The target is the extensin-like protein C-terminus from Aquamicrobium aerolatum.

Target sequence: MPANGLPAEELACRQRLEAAGVKFTPQPPLSDPSGCSAPWPITVTTLPGNVSLRPEATMTCAMAEATANFLSEHAQPIAQKLASSRITAIDQVSAYVCRPRTSDAAKLSEHALGSALDWGAVELANGSLVAVLGYKRDSAHAKLMQALRNAACGPFKTVLGPGSDADHTDHFHFDLAQRRNGGTWCR

Starting binder: MTERERYYYYLLAAMVIRNPGNPDQQRKVAARMGATPEEQAERIAEFQRRIAEEGPEAFRKSLLAR

Here is the predicted structure of the unmutated complex.
């Protein structure tokens, strides 16, 4: 075992997060007899560019890294292009939660593995507050949110939001569910 | 209601629906609305009550109708 008791891959991931400016706190393992499991969870408060994750969210290092990379490589350029402003905060509405999928109670959600994050809204440096629930069609905010959602497919393996089903009318759901073909499910 | 108040009203609803077993996360969202601890608890209890009575989908739709 490495000096910190972490697998080498976990330590390397955490070092990449630190280099990217992600602020996080290691957490004790999470588990439940129902199958929920995150052996090496972290709680993330800050993403690259001093972007606040509020409230802080518990997830795997891989999920945190995917989120950080998506923010830097896709979300910030999109926000600058479509809103002439950068994202300063992400308001999340779910991360690690030990519960089954709402669509199939016999299956665990990626939230139960710490491998999902639900985005409820973003705040922009220009003061704009853009919520997934209630944004108006044909507005600059709707175009921004649609572009963020479209760009999330690939960086995340599952992307859901308004129009996907009744449970996703108020947030975007991003997760890293592994599929045999490496494919995505973006609805 | 102001656009900022509307934003946090929506955010709290989503947080309560998605995290029934995590009162700490729910309170952190309520606190951003400028609420005292007592007001935070009252607002969360109201949302929980409405979700239980109406179901989460109907409750979400009622927020959009306002």
């Amino acid at each position: 075992m490495p000096a910190n008791g972490l697998p080498a891959e976990e330590l390397a991931c955490r070092q990449r997060l630190e280099a990217a400016g992600v602020k996080f706190t290691p957490q004790p393992p999470l588990s439940d007899p129902s199958g929920c499991s995150a052996p090496w969870p972290i709680t993330v408060t800050t993403l690259p560019g001093n972007v606040s994750l509020r409230p802080e969210a518990t997830m795997t290092c891989a999920m945190a890294e995917a989120t950080a990379n998506f923010l830097s490589e896709h979300a910030q350029p999109i926000a600058q292009k479509l809103a002439s402003s950068r994202i300063t905060a992400i308001d999340q509405v779910s991360a690690y939660v030990c519960r089954p999928r709402t669509s199939d109670a016999a299956k665990l959600s990626e939230h139960a593995l710490g491998s999902a994050l639900d985005w409820g809204a973003v705040e922009l440096a220009n003061g704009s507050l853009v919520a997934v629930l209630g944004y108006k069609r044909d507005s600059a905010h709707a175009k921004l949110m649609q572009a963020l959602r479209n760009a999330a497919c690939g960086p995340f393996k599952t992307v859901l939001g308004p129009g996907s089903d009744a449970d996703h009318t108020d947030h975007f759901h991003f997760d890293l569910a592994q599929r045999r073909n490496g494919g995505t499910w973006c609805r | 209601m102001t656009e900022r108040e509307r934003y946090y009203y929506y955010l709290l609803a989503a947080m309560v629906i998605r995290n029934p077993g995590n009162p700490d996360q729910q309170r952190k969202v309520a606190a951003r609305m400028g609420a005292t601890p007592e007001e935070q608890a009252e607002r969360i209890a109201e949302f929980q009550r409405r979700i239980a009575e109406e179901g989460p989908e109907a409750f979400r739709k009622s927020l959009l109708a306002r």

Every structure here is predicted, and each verdict on binding is computed from those structures rather than measured.

## Mutant 1

What do Y8Q, R32F, R60M and L64F do to the starting binder, our initial baseline? Together they are expected to hurt badly. In helix 4, the binder's Arg60 hydrogen-bonds to the target's Ala166 and Thr169 and forms a salt bridge with Asp170. Methionine, uncharged, only grazes Asp170, a plausible source of the loss. Both phenylalanines keep their predecessors' packing partners.

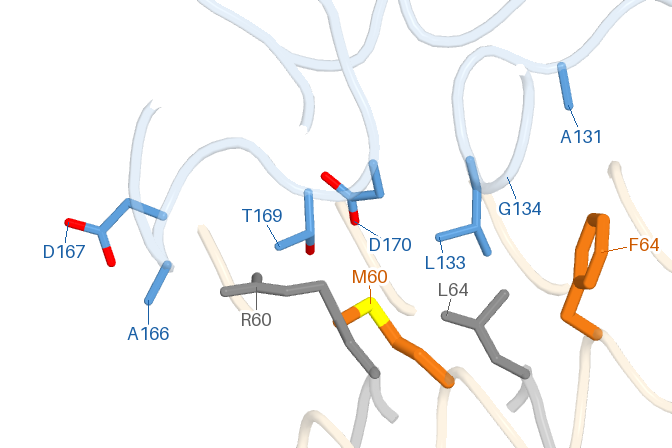
R60M and L64F near the target's Leu133, Thr169 and Asp170, with old side chains gray, new ones orange and target residues blue. The close-ups each come from a single predicted structure, whose polar contacts are dashed; a bond that most other predictions lack is treated as absent in the text.

## Mutant 2

How do A14E, R18Y and R32E fare? This is a far poorer predicted binder, with no reliable placement on the target. In helix 1, the binder's Ala14 lies against the target's Asp170, where glutamate could be repelled. Tyrosine also cannot reproduce the salt bridge from the binder's Arg18 to the target's Asp118.

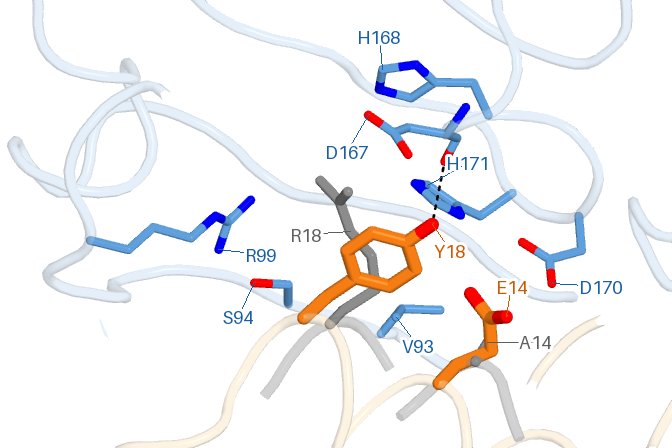
R18Y and A14E beside the target's Val93, Asp170 and His171.

## Mutant 3

What follows from R4H, M15N and K28H? The set is computed to be highly unfavorable, and its position is uncertain. The binder's Arg4 (helix 1) and Lys28 (helix 2) pair with the target's Glu123 and Glu56, and short, mostly neutral histidine is probably a weak substitute. Asparagine also removes the nonpolar side chain covering the target's Pro55 and Val93.

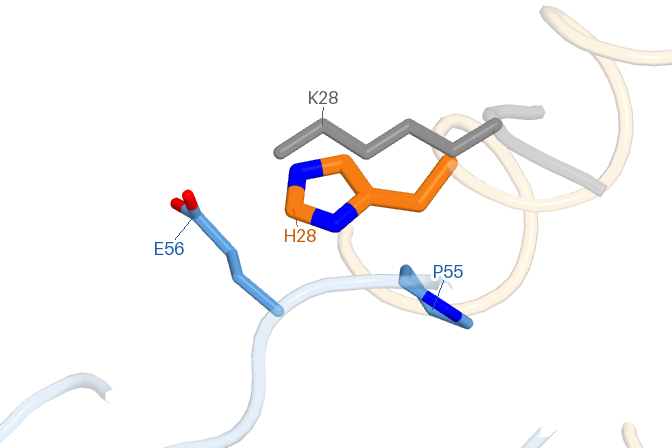
K28H next to the target's Pro55 and Glu56.

## Mutant 4

How do Y7E, Q25R and R60Q compare with the baseline? They outperform it in silico and form the new baseline. In helix 1, the binder's Glu7 gives up tyrosine's hydrogen bond to the target's Asp91 for one to the Ala131 backbone, and packs against Leu129 and His141.

In helix 2, the binder's Arg25 keeps a hydrogen bond to the target's Gln92 and reaches the Val93 backbone. The binder's Gln60 loses the salt bridge but hydrogen-bonds to the target's Thr169 and Asp170, which methionine did not. No single mutation can take the credit.

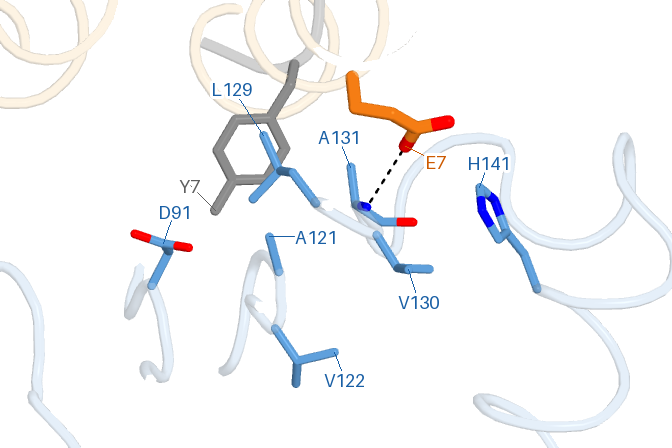
Y7E among the target's Asp91, Leu129, Ala131 and His141.

## Mutant 5

What happens with E7D, L11N, R25K and L64F? They are predicted to be very damaging, leaving no dependable model of the complex. The binder's Leu11, in helix 1, rests on the target's Asp91, Gly120 and Ala121, and asparagine would put a polar group in that spot. Aspartate and lysine preserve charge but may fall short of the backbone groups their predecessors reach.

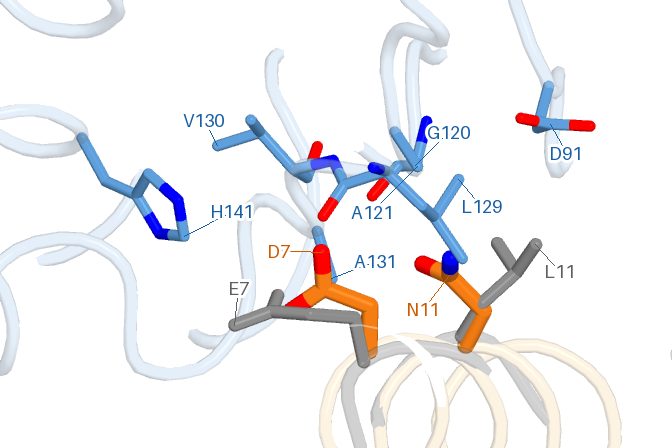
E7D and L11N, laid onto the baseline's pose, near the target's Asp91, Ala121 and Ala131.

## Mutant 6

Where do Y8I, L11F, Q60H and L63M lead? The mutant underperforms severely in silico and cannot be placed with confidence. Phenylalanine may be too bulky for the site of the binder's Leu11, and histidine may miss glutamine's hydrogen bonds to the target's Thr169 and Asp170. The binder's Tyr8 had leaned on the target's Leu129, while the binder's Leu63 had no lasting partner.

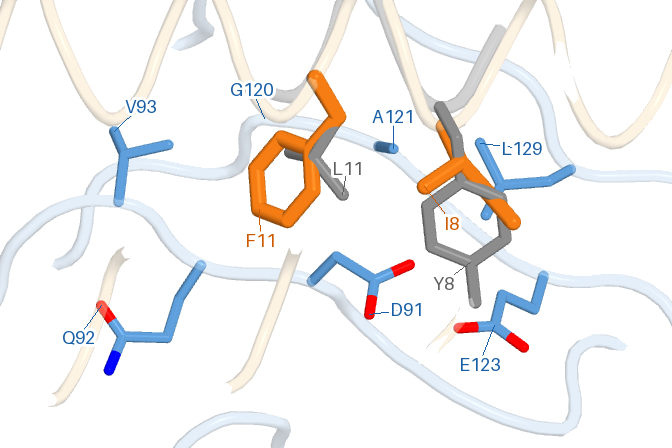
L11F and Y8I by the target's Asp91, Gly120, Ala121 and Leu129.

## Mutant 7

What is the effect of R4A, Y10H, R25G and R32L? A large loss is expected, and the binding geometry is unresolved. Three arginines go at once. The binder's Arg4 pairs with the target's Glu123, and in this baseline Arg32, on binder helix 2, pairs with both Asp91 and Glu123. Alanine and leucine offer these acids no countercharge, a likely cost.

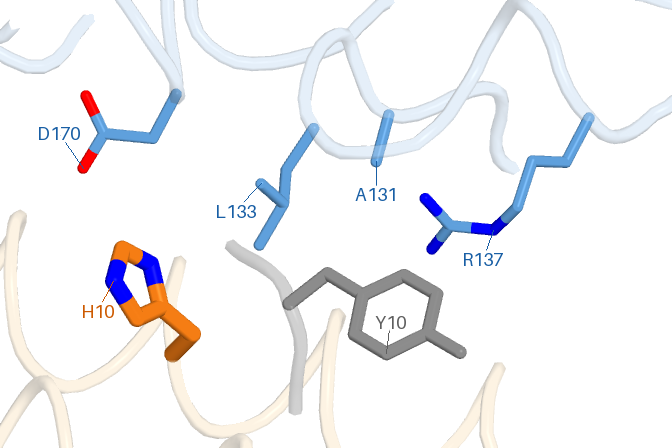
Y10H near the target's Ala131, Leu133 and Arg137.

## Mutant 8

How does helix 1 take E7F, L11T, A14H and R18H? The combination is computed to be strongly unfavorable, with no trustworthy pose. Histidine may crowd the target's Asp170 where the binder had only Ala14, and threonine offers less nonpolar surface than leucine. The binder's Arg18, now bonded to the target's Asp167, Thr169 and Asp170, is also replaced, so the cause stays open.

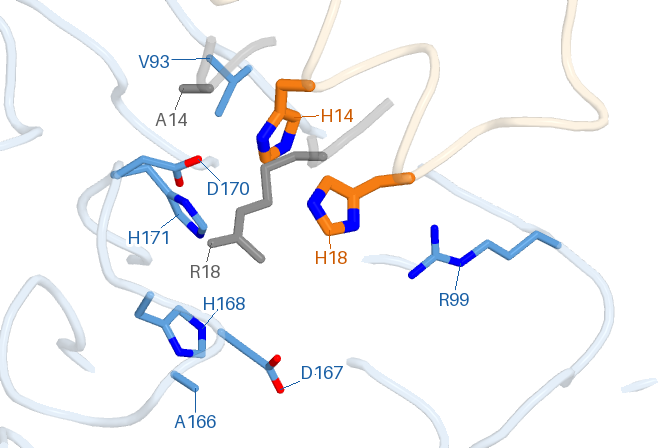
R18H and A14H facing the target's Val93, Asp167, Asp170 and His171.

## Mutant 9

What comes of R6W, Y8V, R18T and K28M? Predicted binding is much poorer, and no clear docking emerges. The binder's Arg6 and Lys28 only brush the target in this baseline. Suspicion therefore falls on valine, which may not reach the target's Leu129, and threonine, which may miss the loop around Asp170. Both also branch near the backbone, which helices tend to disfavor.

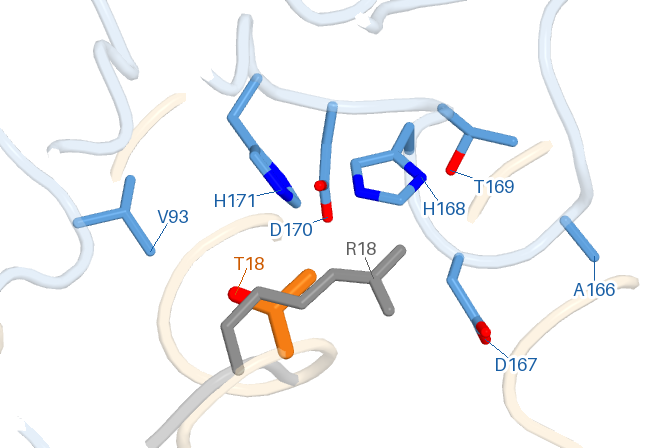
R18T, laid onto the baseline's pose, beside the target's Asp167, Thr169 and Asp170.

## Mutant 10

What do R4E, Y8F, A14S and R25D bring? They are expected to hurt greatly, although the binder's Ser14 adds hydrogen bonding to the target's Asp170 and its Phe8 still meets the target's Leu129. The charge reversals are likelier causes. The binder's Glu4 loses the salt bridge to the target's Glu123, and its Asp25 exchanges hydrogen bonds to Gln92 and Val93 for packing on Pro55.

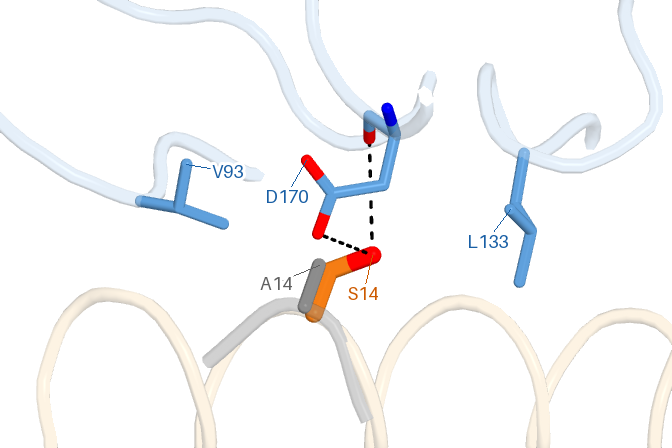
A14S with the target's Val93, Leu133 and Asp170.

## Mutant 11

How do R4Y, Y8E, M15I and L64E perform? They fall far short of the baseline in silico, without a credible bound arrangement. Tyrosine cannot form a salt bridge with the target's Glu123. The glutamates put charge where the binder's Tyr8 and Leu64 (helix 4) cover the target's Leu129 and Leu133, and such nonpolar surfaces probably suit it poorly.

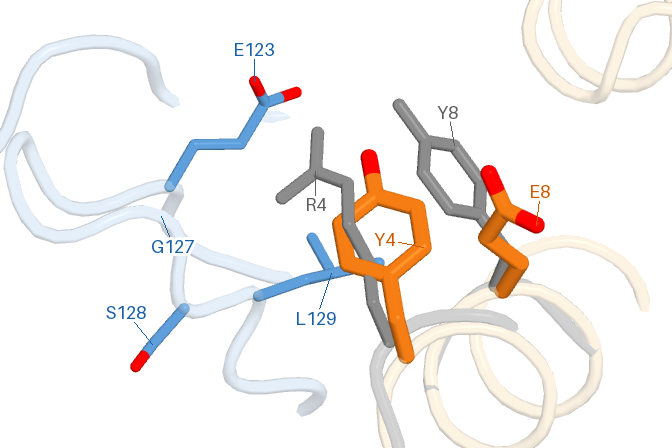
R4Y and Y8E near the target's Glu123, Gly127 and Leu129.

## Mutant 12

What changes with A14E, M15V and R32M? The trio is predicted to be highly damaging, and the binder docks differently. Its Glu14 has no stable partner, and its Val15 leaves the target's Val93. Its Met32 packs against the target's Asp91, Gly120, Ala121 and Ala131, but that apparently does not offset the losses, which include arginine's salt bridges.

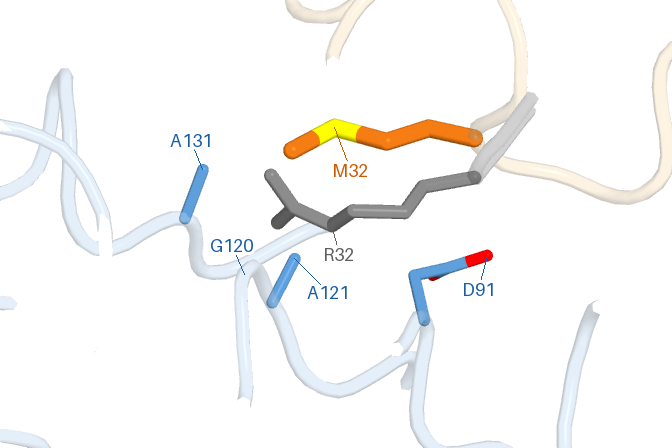
R32M by the target's Asp91, Gly120, Ala121 and Ala131, with the old binder laid onto the new pose.

## Mutant 13

What is the verdict on R4K, E7F, A14I and R32Q? This is a much poorer predicted binder, and its pose shifts. Its Lys4 keeps the salt bridge to the target's Glu123 but loses the Gly127 backbone bond, and its Phe7 packs broadly around Ala121 and Leu129. The binder's Gln32 forms no salt bridges, and its Ile14 hardly meets the target. Lost charge pairing and extra bulk at position 14 may contribute to the shift.

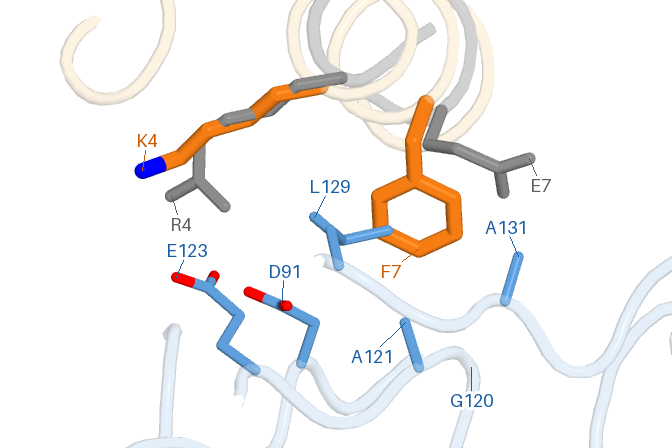
E7F and R4K near the target's Ala121, Glu123 and Leu129, with the old binder laid onto the new pose.

## Mutant 14

What results from Y10I, R18N, R25N and Q60R? The set is predicted to be advantageous and becomes the baseline. The binder's restored Arg60 regains its salt bridge to the target's Asp170 and its bond to the Ala166 backbone. The binder's Asn18 hydrogen-bonds to Asp170 through a compact side chain and to the target's Arg99 through its backbone.

The binder's Ile10 drops tyrosine's bond to the target's Arg137 but still covers Ala131 and Leu133. The binder's Asn25 trades hydrogen bonds for packing on the target's Pro55, joined by binder residues Met15, Lys28 and Val29. Any of these changes may contribute.

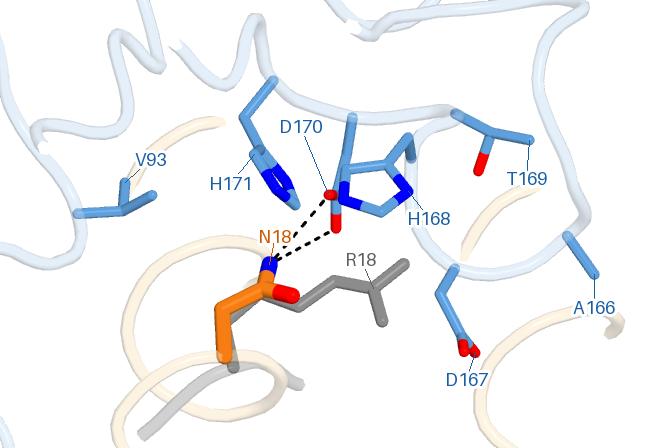
R18N beside the target's Val93, Asp167, Asp170 and His171.

## Mutant 15

What difference do E7F, Y9L and A35L make? They are predicted to be tolerated, with about the same result, so the baseline stays. The binder's Phe7 loses the hydrogen bond to the target's Ala131 but packs more widely, from Asp91 to Val130, perhaps an even trade. Binder positions 9 and 35 make no persistent contact before or after. The earlier losses with E7F may therefore stem from its companion mutations.

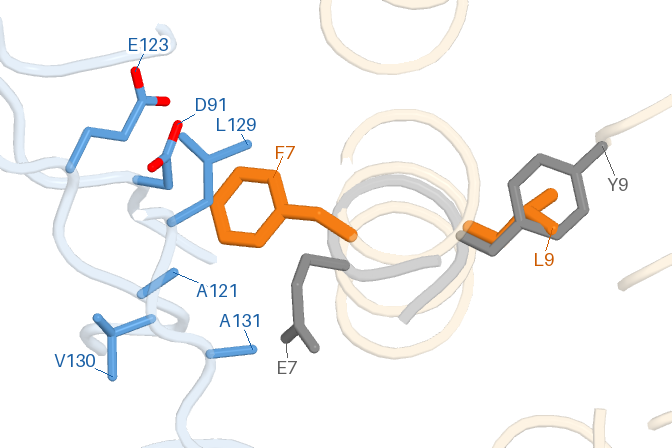
E7F and Y9L, with the target's Asp91, Ala121, Leu129 and Ala131.

## What the predictions favor

Mutant 14 is the best design, a far better predicted binder than the start, with a confidently modelled interface. It carries Y7E, Y10I, R18N and Q25N, with Arg60 back in place.

Final binder: MTEREREYYILLAAMVINNPGNPDNQRKVAARMGATPEEQAERIAEFQRRIAEEGPEAFRKSLLAR

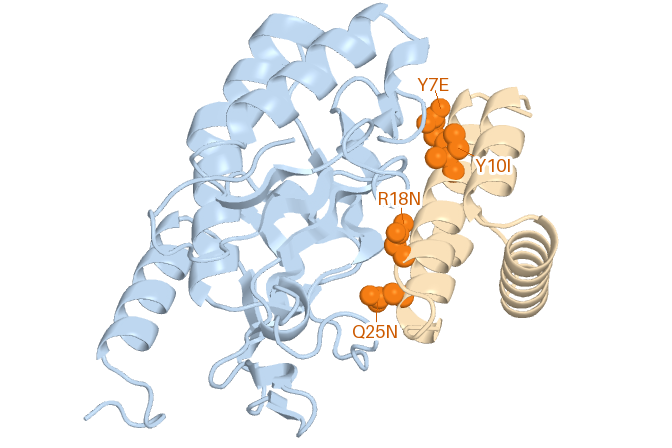
The final complex, target pale blue and binder pale orange, with side chains that differ from the start as orange spheres.

Because mutations always come in groups, these preferences are inferences. The predictions favor arginine at binder position 32, facing the target's Asp91 and Glu123, and at position 4, bonding to the Gly127 backbone. The target's Thr169 and Asp170 suit a flexible hydrogen-bond donor at binder position 60, arginine or glutamine, with asparagine or arginine at 18 and a small alanine at 14.

Packing carries much of the rest. The binder's Leu11 sits on the target's Asp91 and Gly120, its Met15 on Pro55 and Val93, its Tyr8 on Leu129, and its Ile10 and Leu64 on Leu133. Binder position 7 accommodates glutamate or an aromatic ring, and position 25 asparagine, arginine or glutamine.

The predictions argue against removing the positive charge at binder positions 4 and 32, enlarging Ala14, reshaping Leu11 or Met15, and placing acidic side chains against the target's Glu123, Asp170 or Leu133.